The binder covers a patch of strands and adjoining loops on a TfoX N-terminal domain-containing protein from unclassified Candidatus Omnitrophota. This surface mixes aromatic and aliphatic side chains with basic ones. The binder is a 124-residue nanobody, numbered sequentially along its chain.

Target sequence, possibly one domain of the protein: MDKTGFLEYVLSDAMHGINGVTARAMFGAYGLYKDGLVFGIVDDEQLYLKVGSTNISQYRSRQSHPLTYEGKNKKEIALPYWEVPIDVLEDRELLAEWIEKAVQISRNPKKAKK

Starting nanobody: QVQLVESGGGLVQAGGSLTLSCVASGRTSSINIMGWFRQAPGKEREFVAAINLEYDIPNYADSVKGRFTISRDDAKNTVYLQMNSLKPEETAVYYCAASRLELWSSDPSDYNYWGQGTQVTVSS

This is the structural model for those sequences.
Amino acid sequence: MDKTGFLEYVLSDAMHGINGVTARAMFGAYGLYKDGLVFGIVDDEQLYLKVGSTNISQYRSRQSHPLTYEGKNKKEIALPYWEVPIDVLEDRELLAEWIEKAVQISRNPKKAKK
Amino acid sequence: QVQLVESGGGLVQAGGSLTLSCVASGRTSSINIMGWFRQAPGKEREFVAAINLEYDIPNYADSVKGRFTISRDDAKNTVYLQMNSLKPEETAVYYCAASRLELWSSDPSDYNYWGQGTQVTVSS
């Protein structure tokens, strides 16, 4: 499945019935937003969702991992977006629950940073 | 609102180097991405580089990877574009741009604020 086909599957099938989702291109990947709030990333035919203290345990229990990119000075930076396991991706109701938690993290951020 | 002011443009010989600066002022707390686009005569504005300010992660157009470096000075709300090994085809007006999106984009329509541009001319 190519990048466009996987994104379409995510938006049209896996996230069926979730309103207000948009995707924005970011260098061969896509940022996913609900009502203007970022909640996920599609990269390399994988879905990643925003993770915080309230939901990280469900990712760790499934041995998921964070998305990483190369940062300044060629350091790898782990983003707070973790891979959705295939069993969750293929379960619309469970995926919707995980997405709702990701959106809530964006809706109520602790903006202690800069 | 947010104002972006570029500086550092000018004339340079092919193979030379130049550093562009962009200072952001105003309501800068809403900005998550700063970057650079360029527009040569008769061409569309094209993405050059951007940096996500929260994660400090840069992204580059393929044509400039390895030669250009985007960086920032957090204390000064300033982003820099170090351009090395410049080619004559990189002659263009270079624009600083900023976005409220949390993740970076190569699409100019996703950028909310734009500078006036600074001319870079690379002579052969």

All structures and binding effects here are computed estimates that await experimental testing. Each mutant is made from, and compared with, the best design so far, called the reference.

## W104F

In CDR3, Trp104 lies against the target's Met26, Phe27 and Tyr69. W104F is predicted to destabilize the complex. No reliable binding geometry emerges, perhaps because phenylalanine cannot span the surface that the larger indole covers.

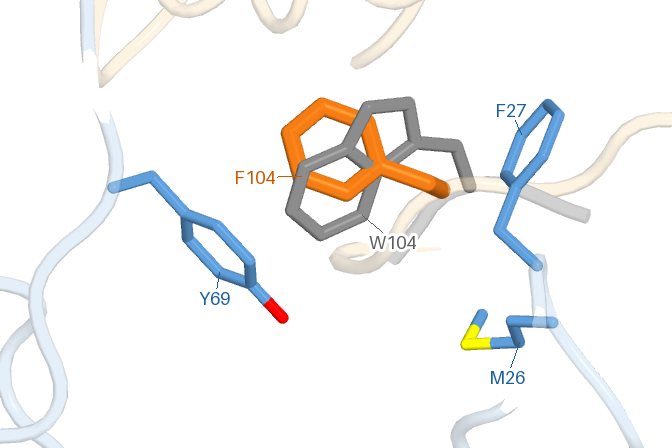
W104F beside Met26, Phe27 and Tyr69, with the old side chain gray, the new one orange and target residues blue. Throughout, dashed lines are the polar contacts of just the one model drawn; some don't hold up in repeat predictions, and the text doesn't count them.

## S29D, I33G, P58T and D107S

Of the residues changed by S29D, I33G, P58T and D107S, only Pro58 in CDR2 steadily touches the target, at Gly71. Predicted binding is essentially unchanged. None of the replacements makes a steady contact, and binder Glu54 leaves target Lys113, suggesting that the lost contacts contribute little.

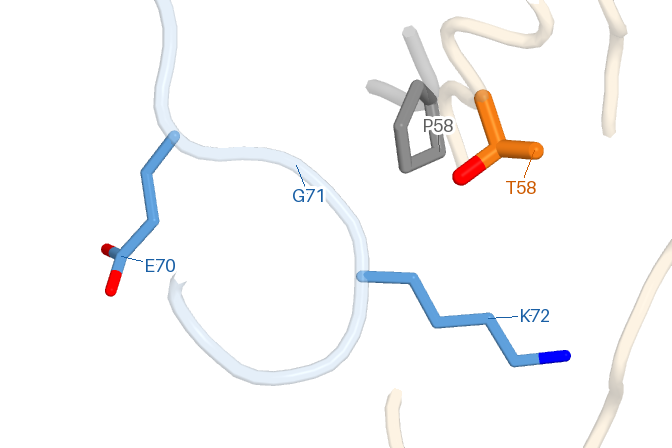
P58T near the target's Glu70, Gly71 and Lys72.

## L101M

L101M replaces a CDR3 leucine resting on the target's Arg24 and Tyr33. Predicted affinity holds level. Methionine keeps only Tyr33, while binder Leu103 gains target Tyr81, possibly an even trade.

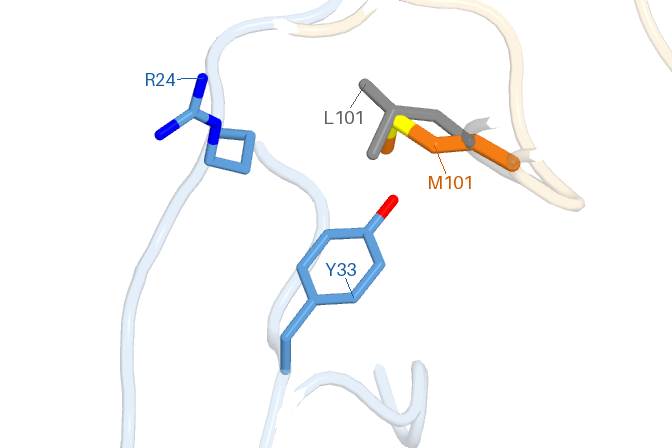
L101M with the target's Arg24 and Tyr33.

## N59K

Asn59 in CDR2 contacts target Phe27. With N59K, predicted binding is stronger, and this mutant becomes the reference. Lysine retains Phe27, while binder Glu54 loses target Lys113. The long methylene chain may cover an aromatic ring better than asparagine does, although the contacts alone do not explain the gain.

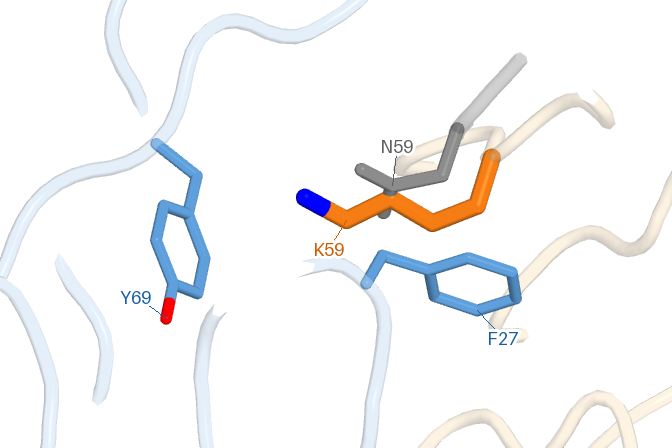
N59K beside the target's Phe27 and Tyr69.

## D107S

D107S removes a CDR3 charge that has no steady target partner. It brings neither a predicted gain nor a loss. Serine also stays clear of the target, and binder Trp104 picks up target Leu79 without evident benefit.

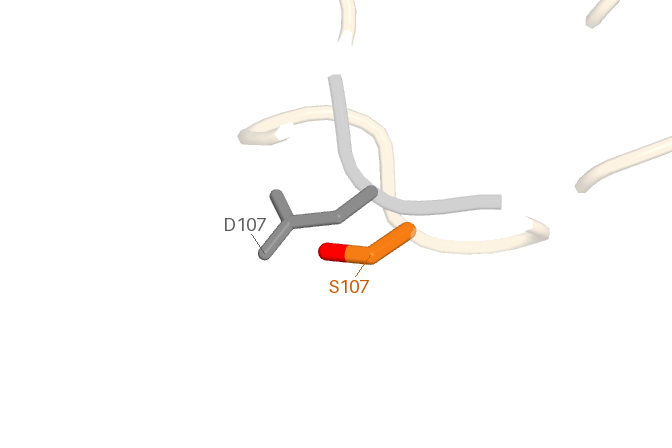
D107S, with no target residue close enough to draw.

## S29D

S29D adds a charge in CDR1, where Ser29 makes no lasting target contact. Predicted affinity stays about the same. Aspartate finds no steady partner either, which probably explains the indifference.

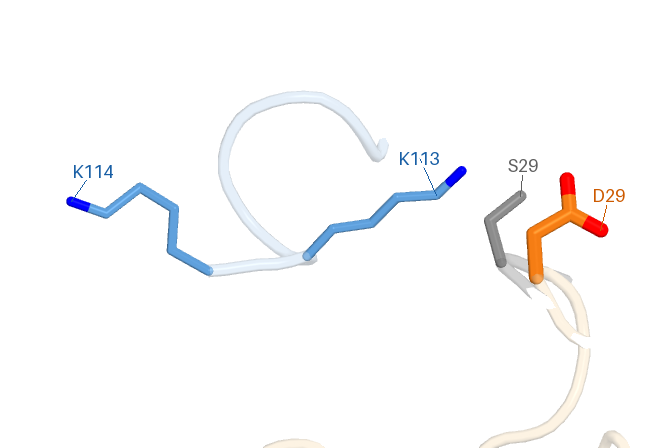
S29D with the target's Lys113 and Lys114.

## P58T and W104F

P58T alters a proline now grazing target Lys72, and W104F shrinks the ring lying on the target's Met26, Phe27 and Tyr69. The predicted loss is large, and the mutant has no dependable placement. The earlier mutants implicate W104F, though the proline change may add to the damage.

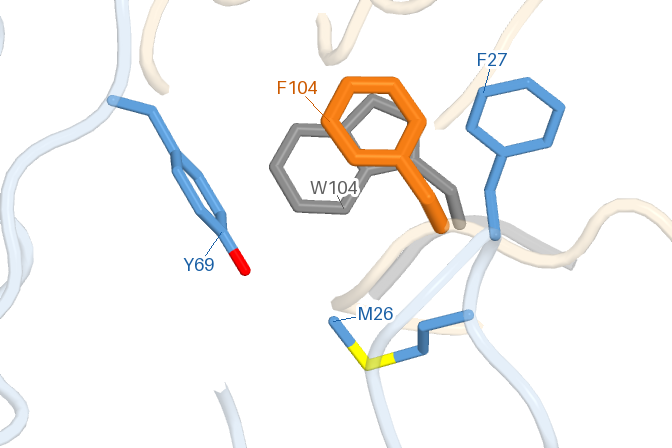
W104F against the target's Met26, Phe27 and Tyr69.

## W104V and D110E

W104V removes the indole from the target's Met26, Phe27 and Tyr69, while D110E lengthens a CDR3 aspartate salt-bridged to target Arg24. Predicted affinity falls sharply, leaving the binding mode uncertain. Valine's small size fits the idea that position 104 needs a broad ring, but the two effects cannot be separated.

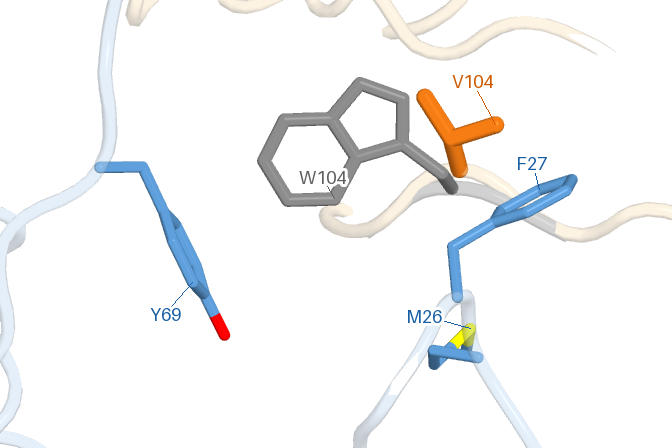
W104V beside the target's Met26, Phe27 and Tyr69.

## S29D and L101Q

S29D changes a serine without steady contacts, and L101Q replaces the leucine on the target's Arg24 and Tyr33. The pair is predicted to stabilize the complex, and both changes are carried forward. Asp29 brushes target Lys110, Gln101 only lightly touches Arg24 and Tyr33, and binder Trp104 gains target Leu79. Since S29D alone was neutral, glutamine is the likelier contributor, perhaps because an amide suits these polar side-chain tips.

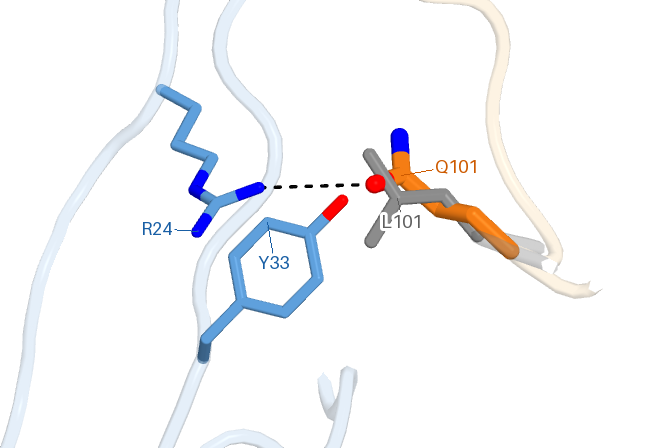
L101Q with the target's Arg24 and Tyr33.

## L103I

Leu103 in CDR3 nestles among the target's Met26, Val38 and Ile41. Predicted binding is much weaker with L103I. Isoleucine keeps these partners and adds Tyr81, and binder Gln101 hydrogen-bonds to target Tyr33. However, binder Tyr55 loses target Pro80, and binder Glu102 loses target Val38. Branching next to the backbone may shift the loop and disturb its neighbors' fit.

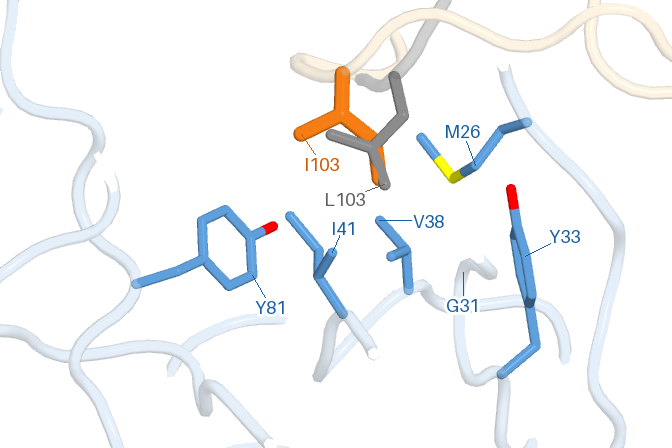
L103I among the target's Met26, Tyr33, Val38, Ile41 and Tyr81.

## S30N

S30N changes a CDR1 serine with no steady hold on the target. Predicted binding hardly moves. Asparagine is equally unengaged, suggesting a peripheral position.

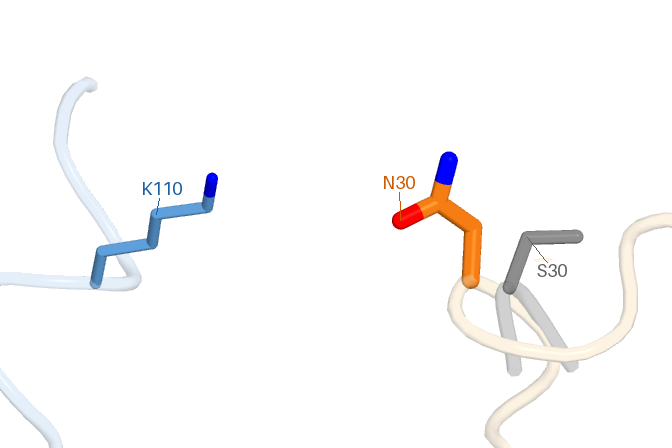
S30N near the target's Lys110.

## Y55F and D107S

Y55F removes the hydroxyl from a CDR2 tyrosine on the target's Leu79 and Pro80, and D107S replaces an unpartnered aspartate. The predicted stability of the complex is unaltered. Phenylalanine lies on Ile77 and Pro80, apparently exchanging one hydrophobic contact for another, while Ser107 remains free.

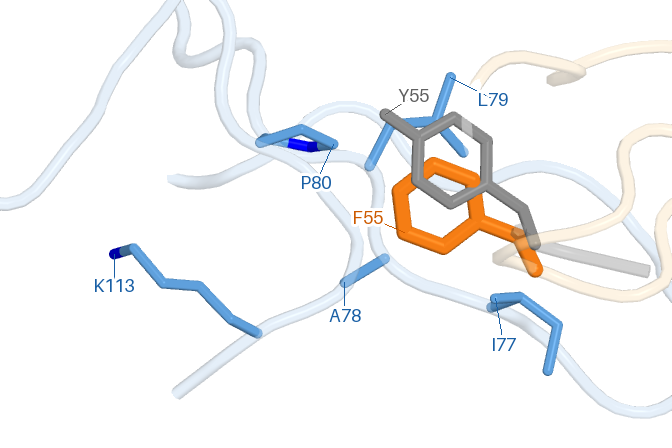
Y55F beside the target's Ile77, Leu79 and Pro80.

## D56A

Asp56 in CDR2 rests against target Lys72 and forms a salt bridge with it. With D56A, predicted affinity rises, giving a new reference. Alanine only skims Gly71 and Lys72, while binder Ile57 gains contact with target Leu79. The salt bridge may not repay the cost of desolvating its charges, and a smaller residue may let the loop settle closer.

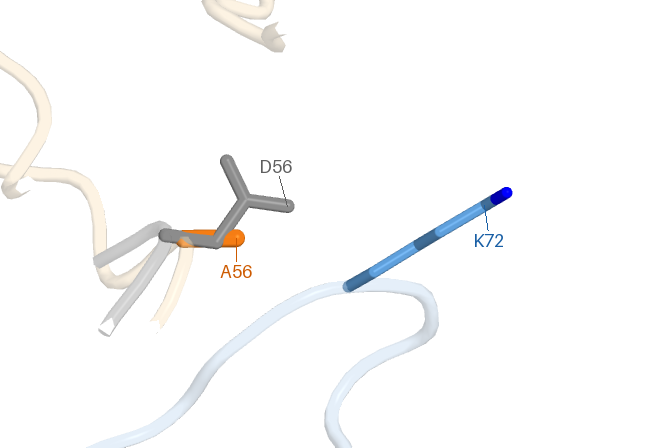
D56A next to the target's Lys72.

## D29E, N32R, L103T and S105T

D29E and N32R change CDR1 residues lacking steady contacts. L103T replaces the leucine among the target's Met26, Val38 and Ile41, and S105T alters a serine grazing target Phe27. Together they are predicted to destabilize the complex severely. No trustworthy arrangement remains. Threonine at 103 is a plausible cause, being polar and branched like isoleucine, but no change is isolated.

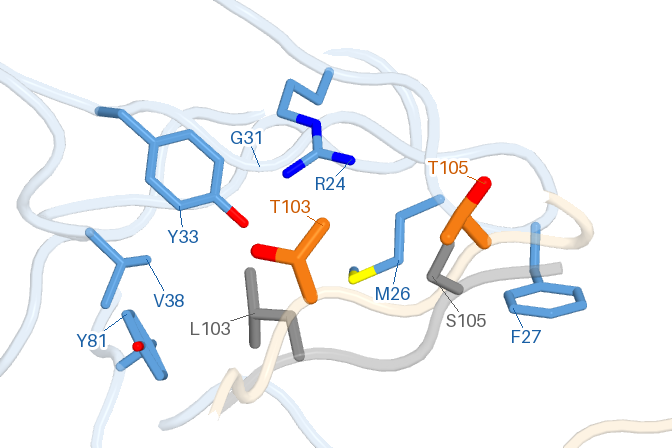
L103T and S105T laid onto the reference's pose, near the target's Met26, Phe27, Val38 and Tyr81.

## Y55F

Y55F now appears alone, with the tyrosine touching the target's Ile77, Leu79 and Pro80. Predicted affinity is comparable to that of the reference. Phenylalanine keeps Ile77 and Pro80, so the hydroxyl and the Leu79 contact seem dispensable.

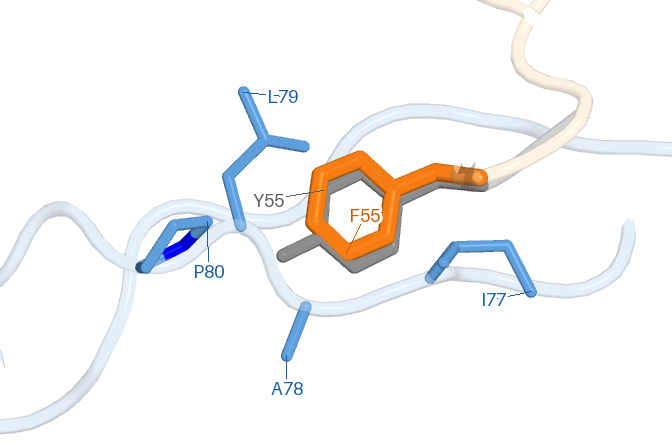
Y55F with the target's Ile77, Ala78, Leu79 and Pro80.

## I33L, Y55F, S106A and D107S

I33L and D107S affect residues without steady contacts, Y55F alters the ring on the target's Ile77, Leu79 and Pro80, and S106A changes a CDR3 serine against target Phe27. The result is a predicted gain, and all four changes enter the reference. Phe55 holds Ile77 and Pro80, Ala106 keeps Phe27, and Leu33 and Ser107 stay unengaged. Y55F and D107S were neutral earlier, so a less polar neighbor for Phe27 or an internal effect of Leu33 may be responsible, though neither is tested alone.

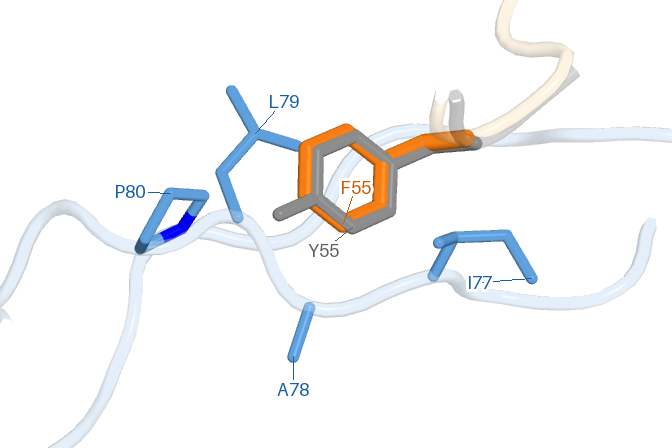
Y55F over the target's Ile77, Leu79 and Pro80.

## F55M, I57V, P58I and D110S

F55M replaces the ring on the target's Ile77 and Pro80, and I57V shortens a side chain against its Tyr69, Ile77 and Leu79. P58I changes a proline skimming the target's Glu70 and Gly71, and D110S an aspartate now only brushing its Arg24. Predicted binding is far weaker, and the mutant cannot be placed reliably. Reduced hydrophobic coverage by CDR2 could explain this, but individual contributions are unresolved.

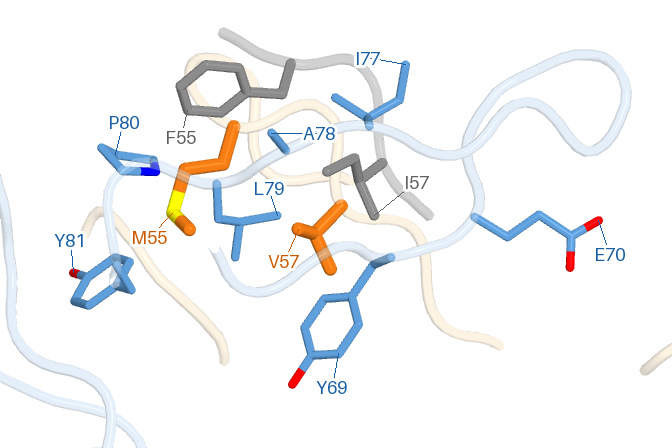
F55M and I57V laid onto the reference's pose, near the target's Tyr69, Ile77, Leu79 and Pro80.

## E102R

Glu102 in CDR3 touches target Val38, forms a salt bridge with Lys50 and hydrogen-bonds to Tyr81. E102R causes a steep predicted loss. No credible binding geometry survives, probably because arginine brings a bulkier, positive group toward Lys50 and cannot accept the hydrogen bond.

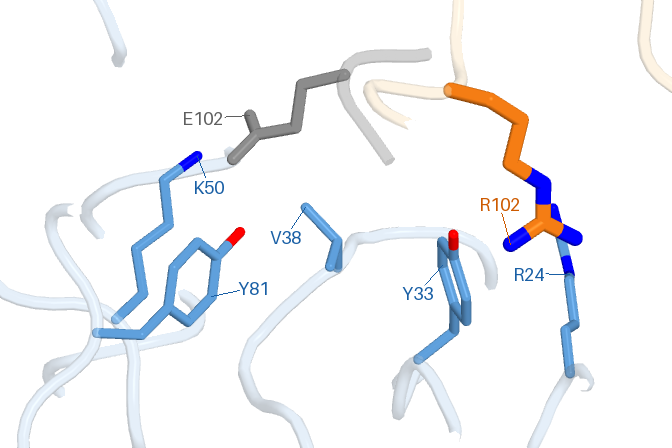
E102R laid onto the reference's pose, near the target's Val38, Lys50 and Tyr81.

## What the target favors

The best design carries S29D, I33L, Y55F, D56A, N59K, L101Q, S106A and D107S. Its interface is modelled with confidence, and its predicted binding is far stronger than that of the starting nanobody.

Final sequence: QVQLVESGGGLVQAGGSLTLSCVASGRTDSINLMGWFRQAPGKEREFVAAINLEFAIPKYADSVKGRFTISRDDAKNTVYLQMNSLKPEETAVYYCAASRQELWSASPSDYNYWGQGTQVTVSS

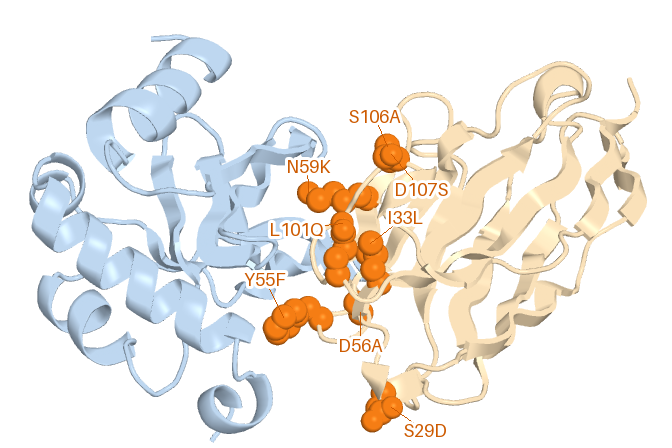
The final complex, with the target pale blue, the binder pale orange and side chains that differ from the start as orange spheres.

The predictions favor an interface built around binder positions 102 to 104. Glutamate at 102 complements the target's Lys50 and Tyr81, leucine at 103 fits among Met26, Val38, Ile41 and Tyr81, and tryptophan at 104 spans Met26, Phe27, Tyr69 and Leu79. Beside them, binder position 101 accommodates a polar glutamine, which hydrogen-bonds to target Arg24 in the final model.

Around this core, the binder's Phe47, Lys59 and Ala106 surround target Phe27, with lysine preferred to asparagine at 59. Either tyrosine or phenylalanine at 55, together with Ile57, covers the target's hydrophobic stretch from Ile77 to Pro80. Alanine is favored over aspartate at 56, while binder positions 29, 30 and 107 tolerate the polar replacements tried singly.

The predictions argue against reversing the charge at 102, branching next to the backbone at 103 and shrinking the ring at 104, and less certainly against remodelling 55, 57 and 58 together. On this surface, side-chain fit appears to matter more than simply adding contacts or preserving every salt bridge.